User: The target is a HEAT repeat domain-containing protein from Rhodobacterales.

Target sequence: MLRDEGMSAIEMFNWRYGVNGMASDKKGTFGILQKTVEQKDPDGFEEALRACFPMQHWDGVCELLAEALVADWHFRHEDIALAIQDLKCACAVEALEQRAASNPDYLEWDENHALARKCTWALADIGSDAAKQALERLSNSDILVVRGFAQKRIDNWHLEISRKGGCSFE

Starting binder: METREEKEKRLVEALQSEFFLYRFGKKLIQINPELAEKALKFIFEALAAGDLTLEKLRENFPESDIDKMIEVMEQVQ

Predicted starting complex, target first:
């Protein structure tokens, strides 16, 4: 195992995310990810998901991410929201709004609603009219913290639009 | 405006995500490899043990190192 080699933490990082020599073709790994979604295999999904980083605009990637975001059989919803944000997956607006309003079971303990926050970040980065309408609906959520996240994105809407292709502004 | 403690809690929460950890680690390695080695060692051990918490972070790093990690978090979020 890795402990027998005495790997540095940076070496472990590079191995974990396939940084050395593997960035040129992640499409085959995406095929594996697709299979894990079809099989609803949580362990295979988690392994394949992190091996796909950084995700690219492979055919069907945004639809897969939107499906996985609302699914209940895995435990990586926050990672998926961040990937949707990075790719600016316009097809995921409805799924993002749904998950901003409703945590999966394993996140019920999170009173800070970290998943919801990430969903509002992704909606802002997508930047479509549909995404703004979703944020406006979320700004009227019964959940106080979620209202705050959504209103913050709406208040900064001009800044979010001006940063096309960049990091989110908070 | 977030307080320091709120930023520390957000960092600990963000480090639970593989996507964030990838971006965070990649950037931290680039700009401060000495801190990256110490931080990633702690993060991987804490994730494996299921005890990546604010208390553990504060026990293992001085405020100056945590401030540098927060700066990286804000660059990659």
């Amino acid at each position: 195992m890795l402990r027998d080699e005495g790997m540095s933490a940076i070496e472990m990082f590079n191995w974990r995310y396939g940084v050395n020599g593997m960035a040129s073709d992640k499409k085959g790994t995406f095929g594996i990810l697709q299979k894990t979604v079809e099989q609803k295999d949580p362990d295979g999904f988690e392994e394949a998901l992190r091996a796909c980083f950084p995700m690219q605009h492979w055919d069907g990637v945004c639809e897969l991410l939107a499906e996985a975001l609302v699914a209940d059989w895995h435990f990586r919803h926050e990672d998926i929201a961040l990937a949707i944000q990075d790719l600016k997956c316009a097809c995921a607006v409805e799924a993002l709004e749904q998950r901003a309003a409703s945590n999966p079971d394993y996140l019920e303990w999170d009173e800070n609603h970290a998943l919801a926050r990430k969903c509002t970040w992704a909606l802002a980065d997508i930047g479509s009219d549909a995404a703004k309408q979703a944020l406006e609906r979320l700004s009227n959520s019964d959940i106080l913290v979620v209202r705050g996240f959504a209103q913050k994105r709406i208040d900064n809407w001009h800044l979010e639009i001006s940063r096309k292709g960049g990091c989110s502004f908070e | 405006m977030e307080t320091r403690e709120e930023k520390e809690k957000r960092l600990v929460e963000a480090l639970q995500s593989e996507f964030f950890l990838y971006r965070f680690g990649k950037k931290l390695i680039q700009i401060n490899p000495e801190l990256a080695e110490k931080a990633l060692k702690f993060i991987f051990e804490a994730l494996a043990a299921g005890d990546l918490t604010l208390e553990k972070l504060r026990e293992n790093f001085p405020e100056s190192d945590i401030d540098k990690m927060i700066e990286v978090m804000e660059q990659v979020q």

All structures and changes in binding here are computed predictions, with no measurement to confirm them. What does E18N do to the binder?

Expert: It is predicted to be severely damaging. E18, in the binder's second helix, forms a salt bridge with target R16 and lies against R50. Asparagine still hydrogen-bonds to target R16 and Y17 but has no charge, and the backbone bonds from binder residues 18 and 19 to target D79 disappear. A site flanked by arginines probably needs an acid, so the starting design remains the incumbent.

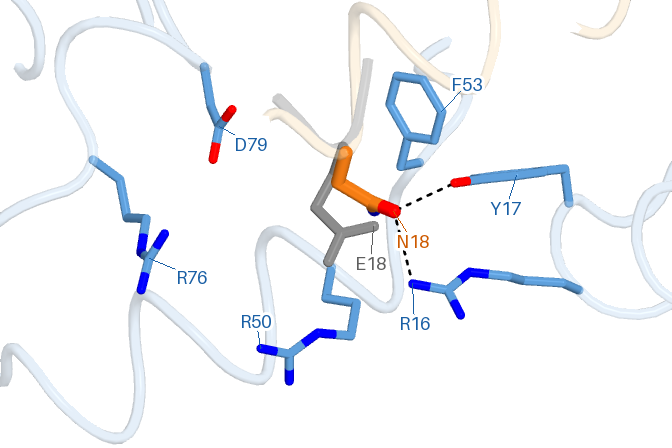
E18N is shown near target R16, Y17, R50 and D79, with the old side chain gray, the new one orange and target residues blue. Only one of the repeated predictions is pictured each time, with dashes for its possible hydrogen bonds; the description keeps to bonds found in a majority of the models.

User: How about G25L, in the same helix?

Expert: That candidate is less likely to bind, by the model. Glycine only grazes target F13, whereas leucine presses against it. However, the binder shifts, and its E37 loses hydrogen bonds to the backbone of target A9 and I10. The extra bulk may displace more than it contributes, and G25 stays.

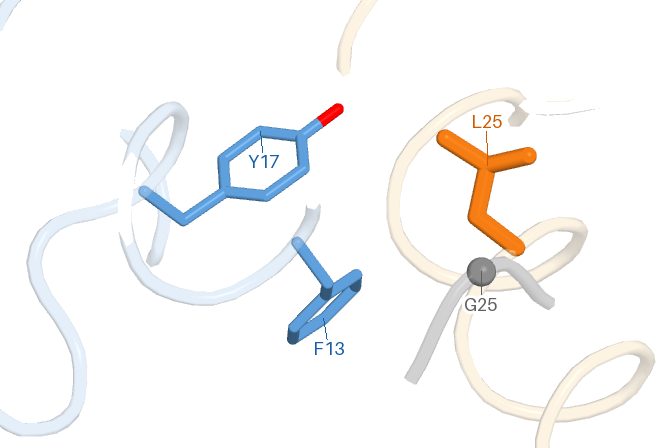
G25L is shown beside target F13 and Y17.

User: What happens with Y22F?

Expert: The replacement is predicted to be advantageous. Both rings nestle against target Y17, F53 and P54, so the contacts alone don't explain the gain. Possibly this largely nonpolar patch suits a ring with no hydroxyl to desolvate. This candidate becomes the incumbent.

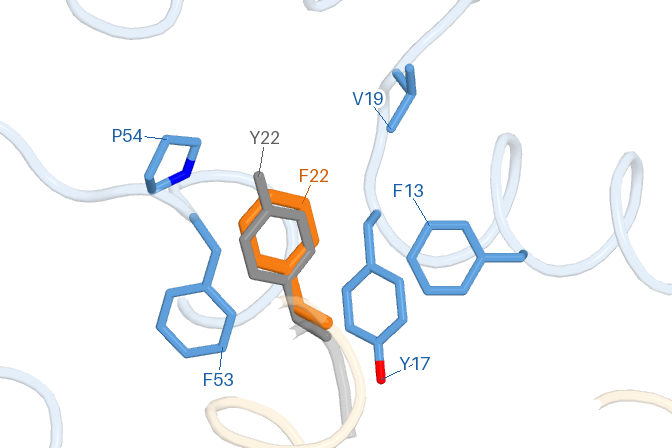
Y22F is shown among target F13, Y17, F53 and P54.

User: And F19W?

Expert: By the model, binding becomes far less likely. F19, in the second helix, sits among target F53, D79, L82, A83 and D86. Tryptophan keeps the backbone hydrogen bond to D79 but loses the packing against D79 and A83, which suggests that its double ring fits the pocket poorly. It is not kept.

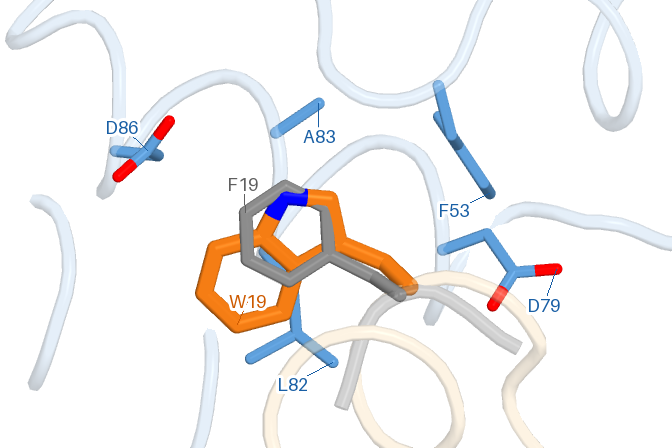
F19W is shown with target F53, D79, L82, A83 and D86.

User: What about Q77E, at the binder's C-terminus?

Expert: It is predicted to be damaging. Glutamine has no consistent partner in this model, while glutamate reaches target W121. The binder moves, and its F19 loses both the backbone bond to target D79 and contact with D86. The new contact apparently fails to make up for that, so Q77 remains.

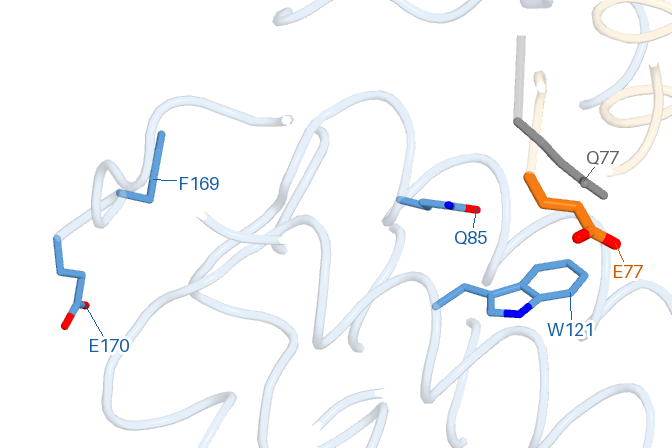
Q77E is shown near target Q85, W121, F169 and E170.

User: How does F22M fare?

Expert: This candidate is much less likely to bind, by the model. Methionine keeps contact with target Y17 but lets go of F53 and P54. The binder repositions, and its S17 and E18 lose their hydrogen bonds to target D79. A flexible chain seems unable to bridge the patch as an aromatic ring does, and the incumbent keeps F22.

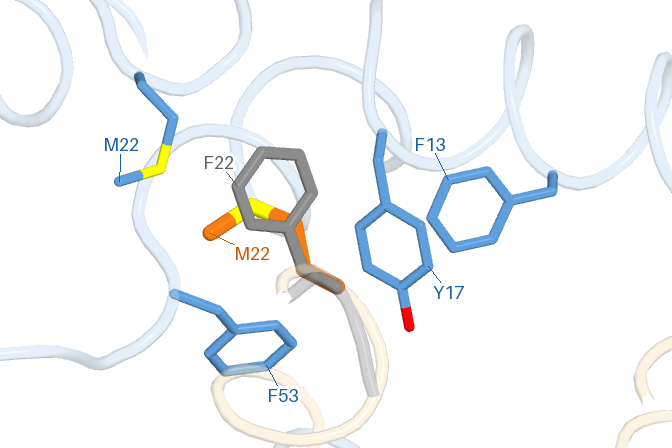
F22M is shown with target F13, Y17 and F53, with the old binder laid onto the new pose.

User: Suppose K26Q and E74D are made together?

Expert: The pair is predicted to be advantageous. In the second helix, K26 rests against target F13, which glutamine only brushes. Position 74, in the fifth helix, has no lasting target contact with either acid. Binder E18 also gains contact with target F53. These changes offer no clear explanation, and neither replacement can be credited alone. Both enter the incumbent.

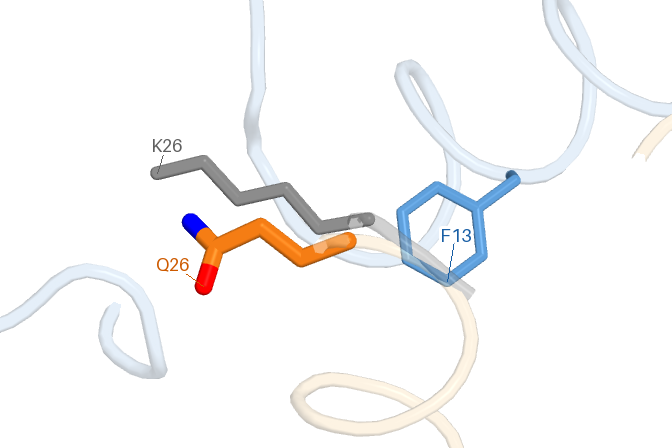
K26Q is shown next to target F13.

User: What does P33Q do?

Expert: The model makes it less likely to bind. Either residue at this spot in the third helix only skims target I10. Binder L40 gains contact with I10, while binder E18 loses contact with target F53. The cause is unclear, though proline's rigidity may help set the start of the helix. P33 is retained.

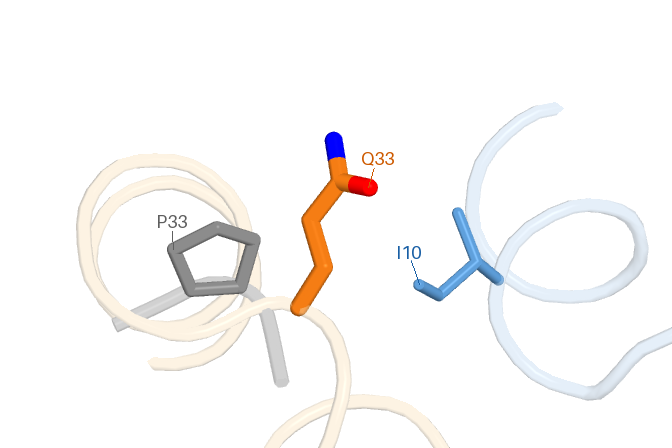
P33Q is shown next to target I10.

User: And Q77F?

Expert: It is predicted to be tolerated, with essentially no change. In the current incumbent, Q77 lies against target W121, whereas phenylalanine makes only a glancing contact with target E170. The W121 contact therefore seems to matter little, and the incumbent stands.

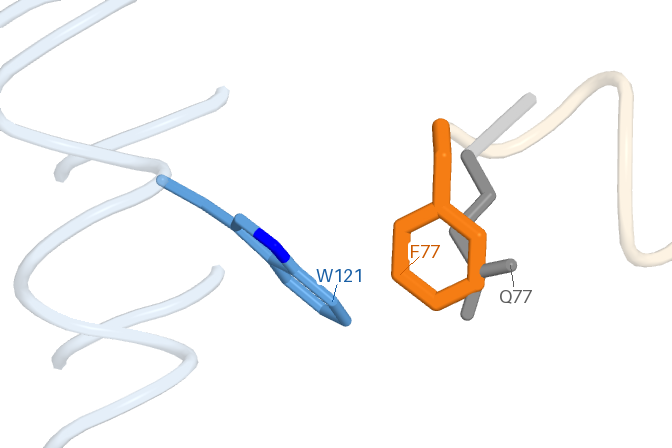
Q77F is shown with target W121.

User: What about L40M with F44Y, both in the third helix?

Expert: Together they are predicted to be highly damaging. L40 sits against target F13, but methionine makes only faint contact with F13 and A9. Tyrosine keeps the partners of F44, target M12, F13 and R16, while bringing a hydroxyl to a mostly hydrophobic surface. Binder E18 also loses contact with target F53. Looser packing or the added polarity could be responsible, and neither replacement is kept.

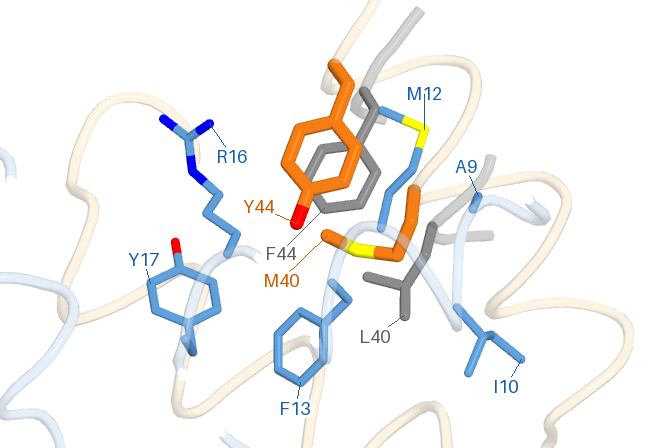
L40M and F44Y are shown with target A9, M12, F13 and R16.

User: How does S17M turn out?

Expert: Binding is far less likely, by the model. S17, in the loop before the binder's second helix, hydrogen-bonds to target D79. Methionine gives up that bond and instead lies along target E78, L82 and K118. A small polar side chain appears more useful here than extra contact area, so serine stays.

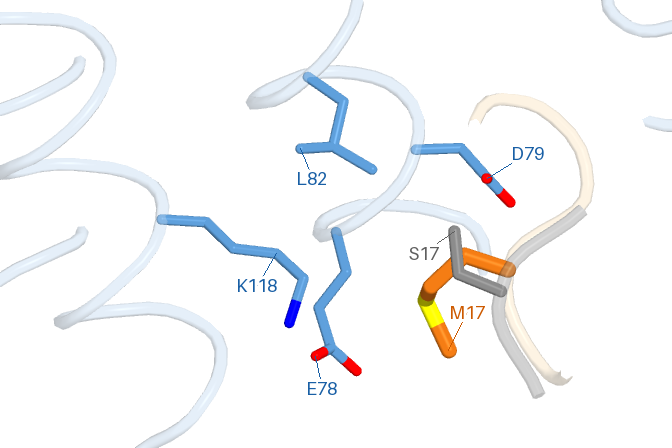
S17M is shown with target E78, D79, L82 and K118.

User: What about F19Y?

Expert: Tyrosine is predicted to be advantageous. It preserves phenylalanine's contacts with target F53, D79, L82, A83 and D86, along with the backbone bond to D79, and adds a hydrogen bond to D86. The same ring probably keeps the fit that tryptophan disturbs, while the hydroxyl finds an acceptor. This is the new incumbent.

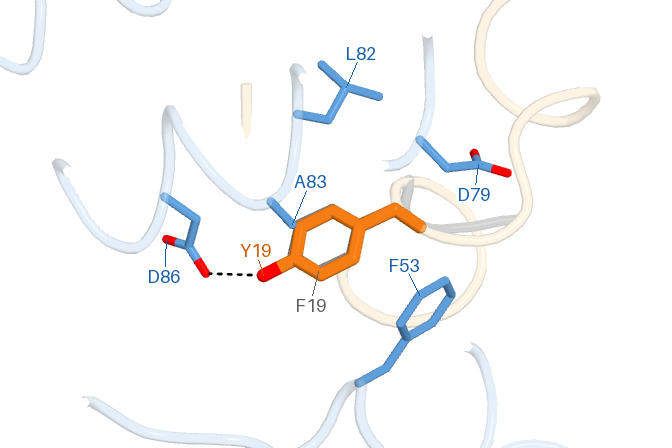
F19Y is shown with target F53, D79, L82, A83 and D86.

User: And Y19R?

Expert: It is predicted to be very damaging. Although the pocket is bordered by acids, arginine finds no stable contact, and all of tyrosine's interactions vanish. The binder shifts, losing its E13 salt bridge to target R117 and its S17 bond to target D79. Opposite charge apparently cannot substitute for a well-fitting ring, and Y19 is kept.

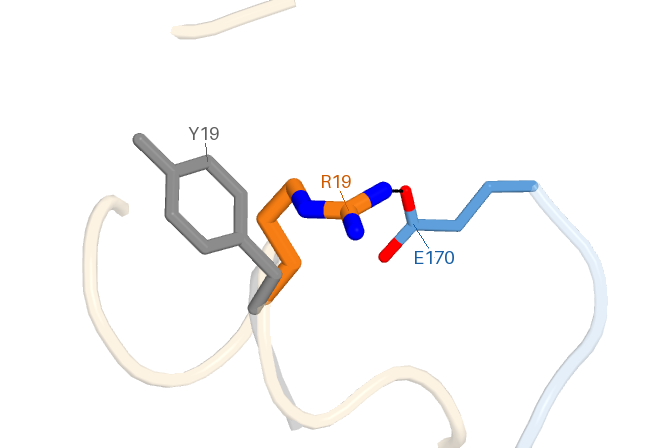
Y19R is shown with target E170, with the old binder laid onto the new pose.

User: What happens with A36E?

Expert: By the model, this candidate is far less likely to bind. A36, in the third helix, lightly touches target I10. With glutamate, the binder cannot be placed reliably, so there are no new contacts to interpret. A larger, charged group may be hard to accommodate beside that hydrophobic residue, but this is uncertain. Alanine stays.

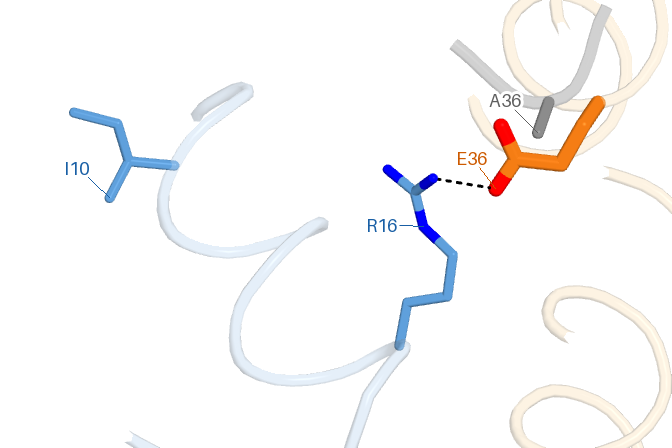
A36E is shown with target I10 and R16.

User: How about E18D?

Expert: It is predicted to be tolerated, performing about as well as the incumbent. Aspartate keeps the salt bridge to target R16 and the hydrogen bond to Y17. It adds salt bridges to target R50 and R76, but sits near the like charge of D79, where glutamate sits near E46. The extra bridges bring no net gain. Taken with E18N, this suggests that charge matters more than length here. E18 remains.

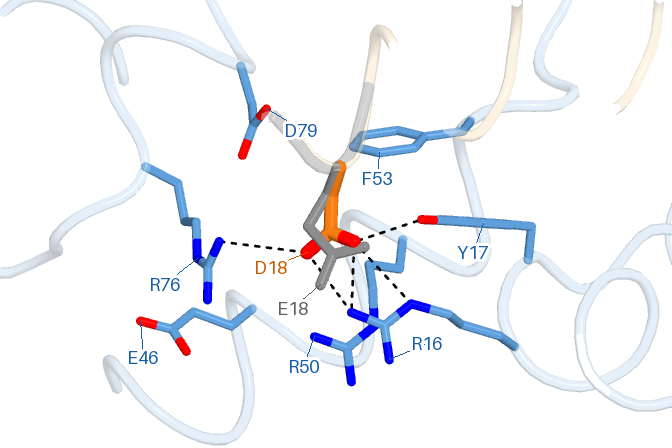
E18D is shown among target R16, Y17, E46, R50, R76 and D79.

User: Which design is best overall, and what does this target want from a binder?

Expert: The best carries Y22F, K26Q, E74D and F19Y. By the model, it is far more likely to bind than the starting design, and its interface is predicted with confidence.

Final binder: METREEKEKRLVEALQSEYFLFRFGQKLIQINPELAEKALKFIFEALAAGDLTLEKLRENFPESDIDKMIEVMDQVQ

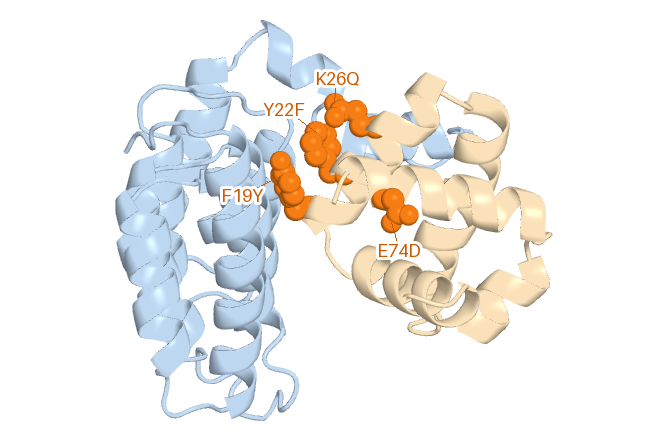
The whole final complex is shown with the target pale blue, the binder pale orange and the side chains that differ from the start as orange spheres.

The predictions favor an interface centered on binder positions 17 to 22. Serine at 17 hydrogen-bonds to target D79, and either acid at 18 pairs with target R16. Position 19 does best with tyrosine, whose ring fits among target F53, L82 and A83 while it hydrogen-bonds to D86. Position 22 prefers phenylalanine against target Y17, F53 and P54.

Alongside these, binder I29, L40 and F44 cover the hydrophobic surface around target I10, M12 and F13. Binder E37 bonds to the backbone of target A9 and I10, while binder E13 and R23 form salt bridges with target R117 and D86, respectively. None of these is tested by a replacement on its own.

The predictions argue against neutralizing position 18, putting tryptophan or arginine at 19, using methionine at 17 or 22, or combining M40 with Y44. They also favor keeping G25 and A36 small, retaining P33 and avoiding glutamate at 77. On this target, a new contact seems most useful when it leaves the binder's placement and its hydrogen bonds to target D79 intact.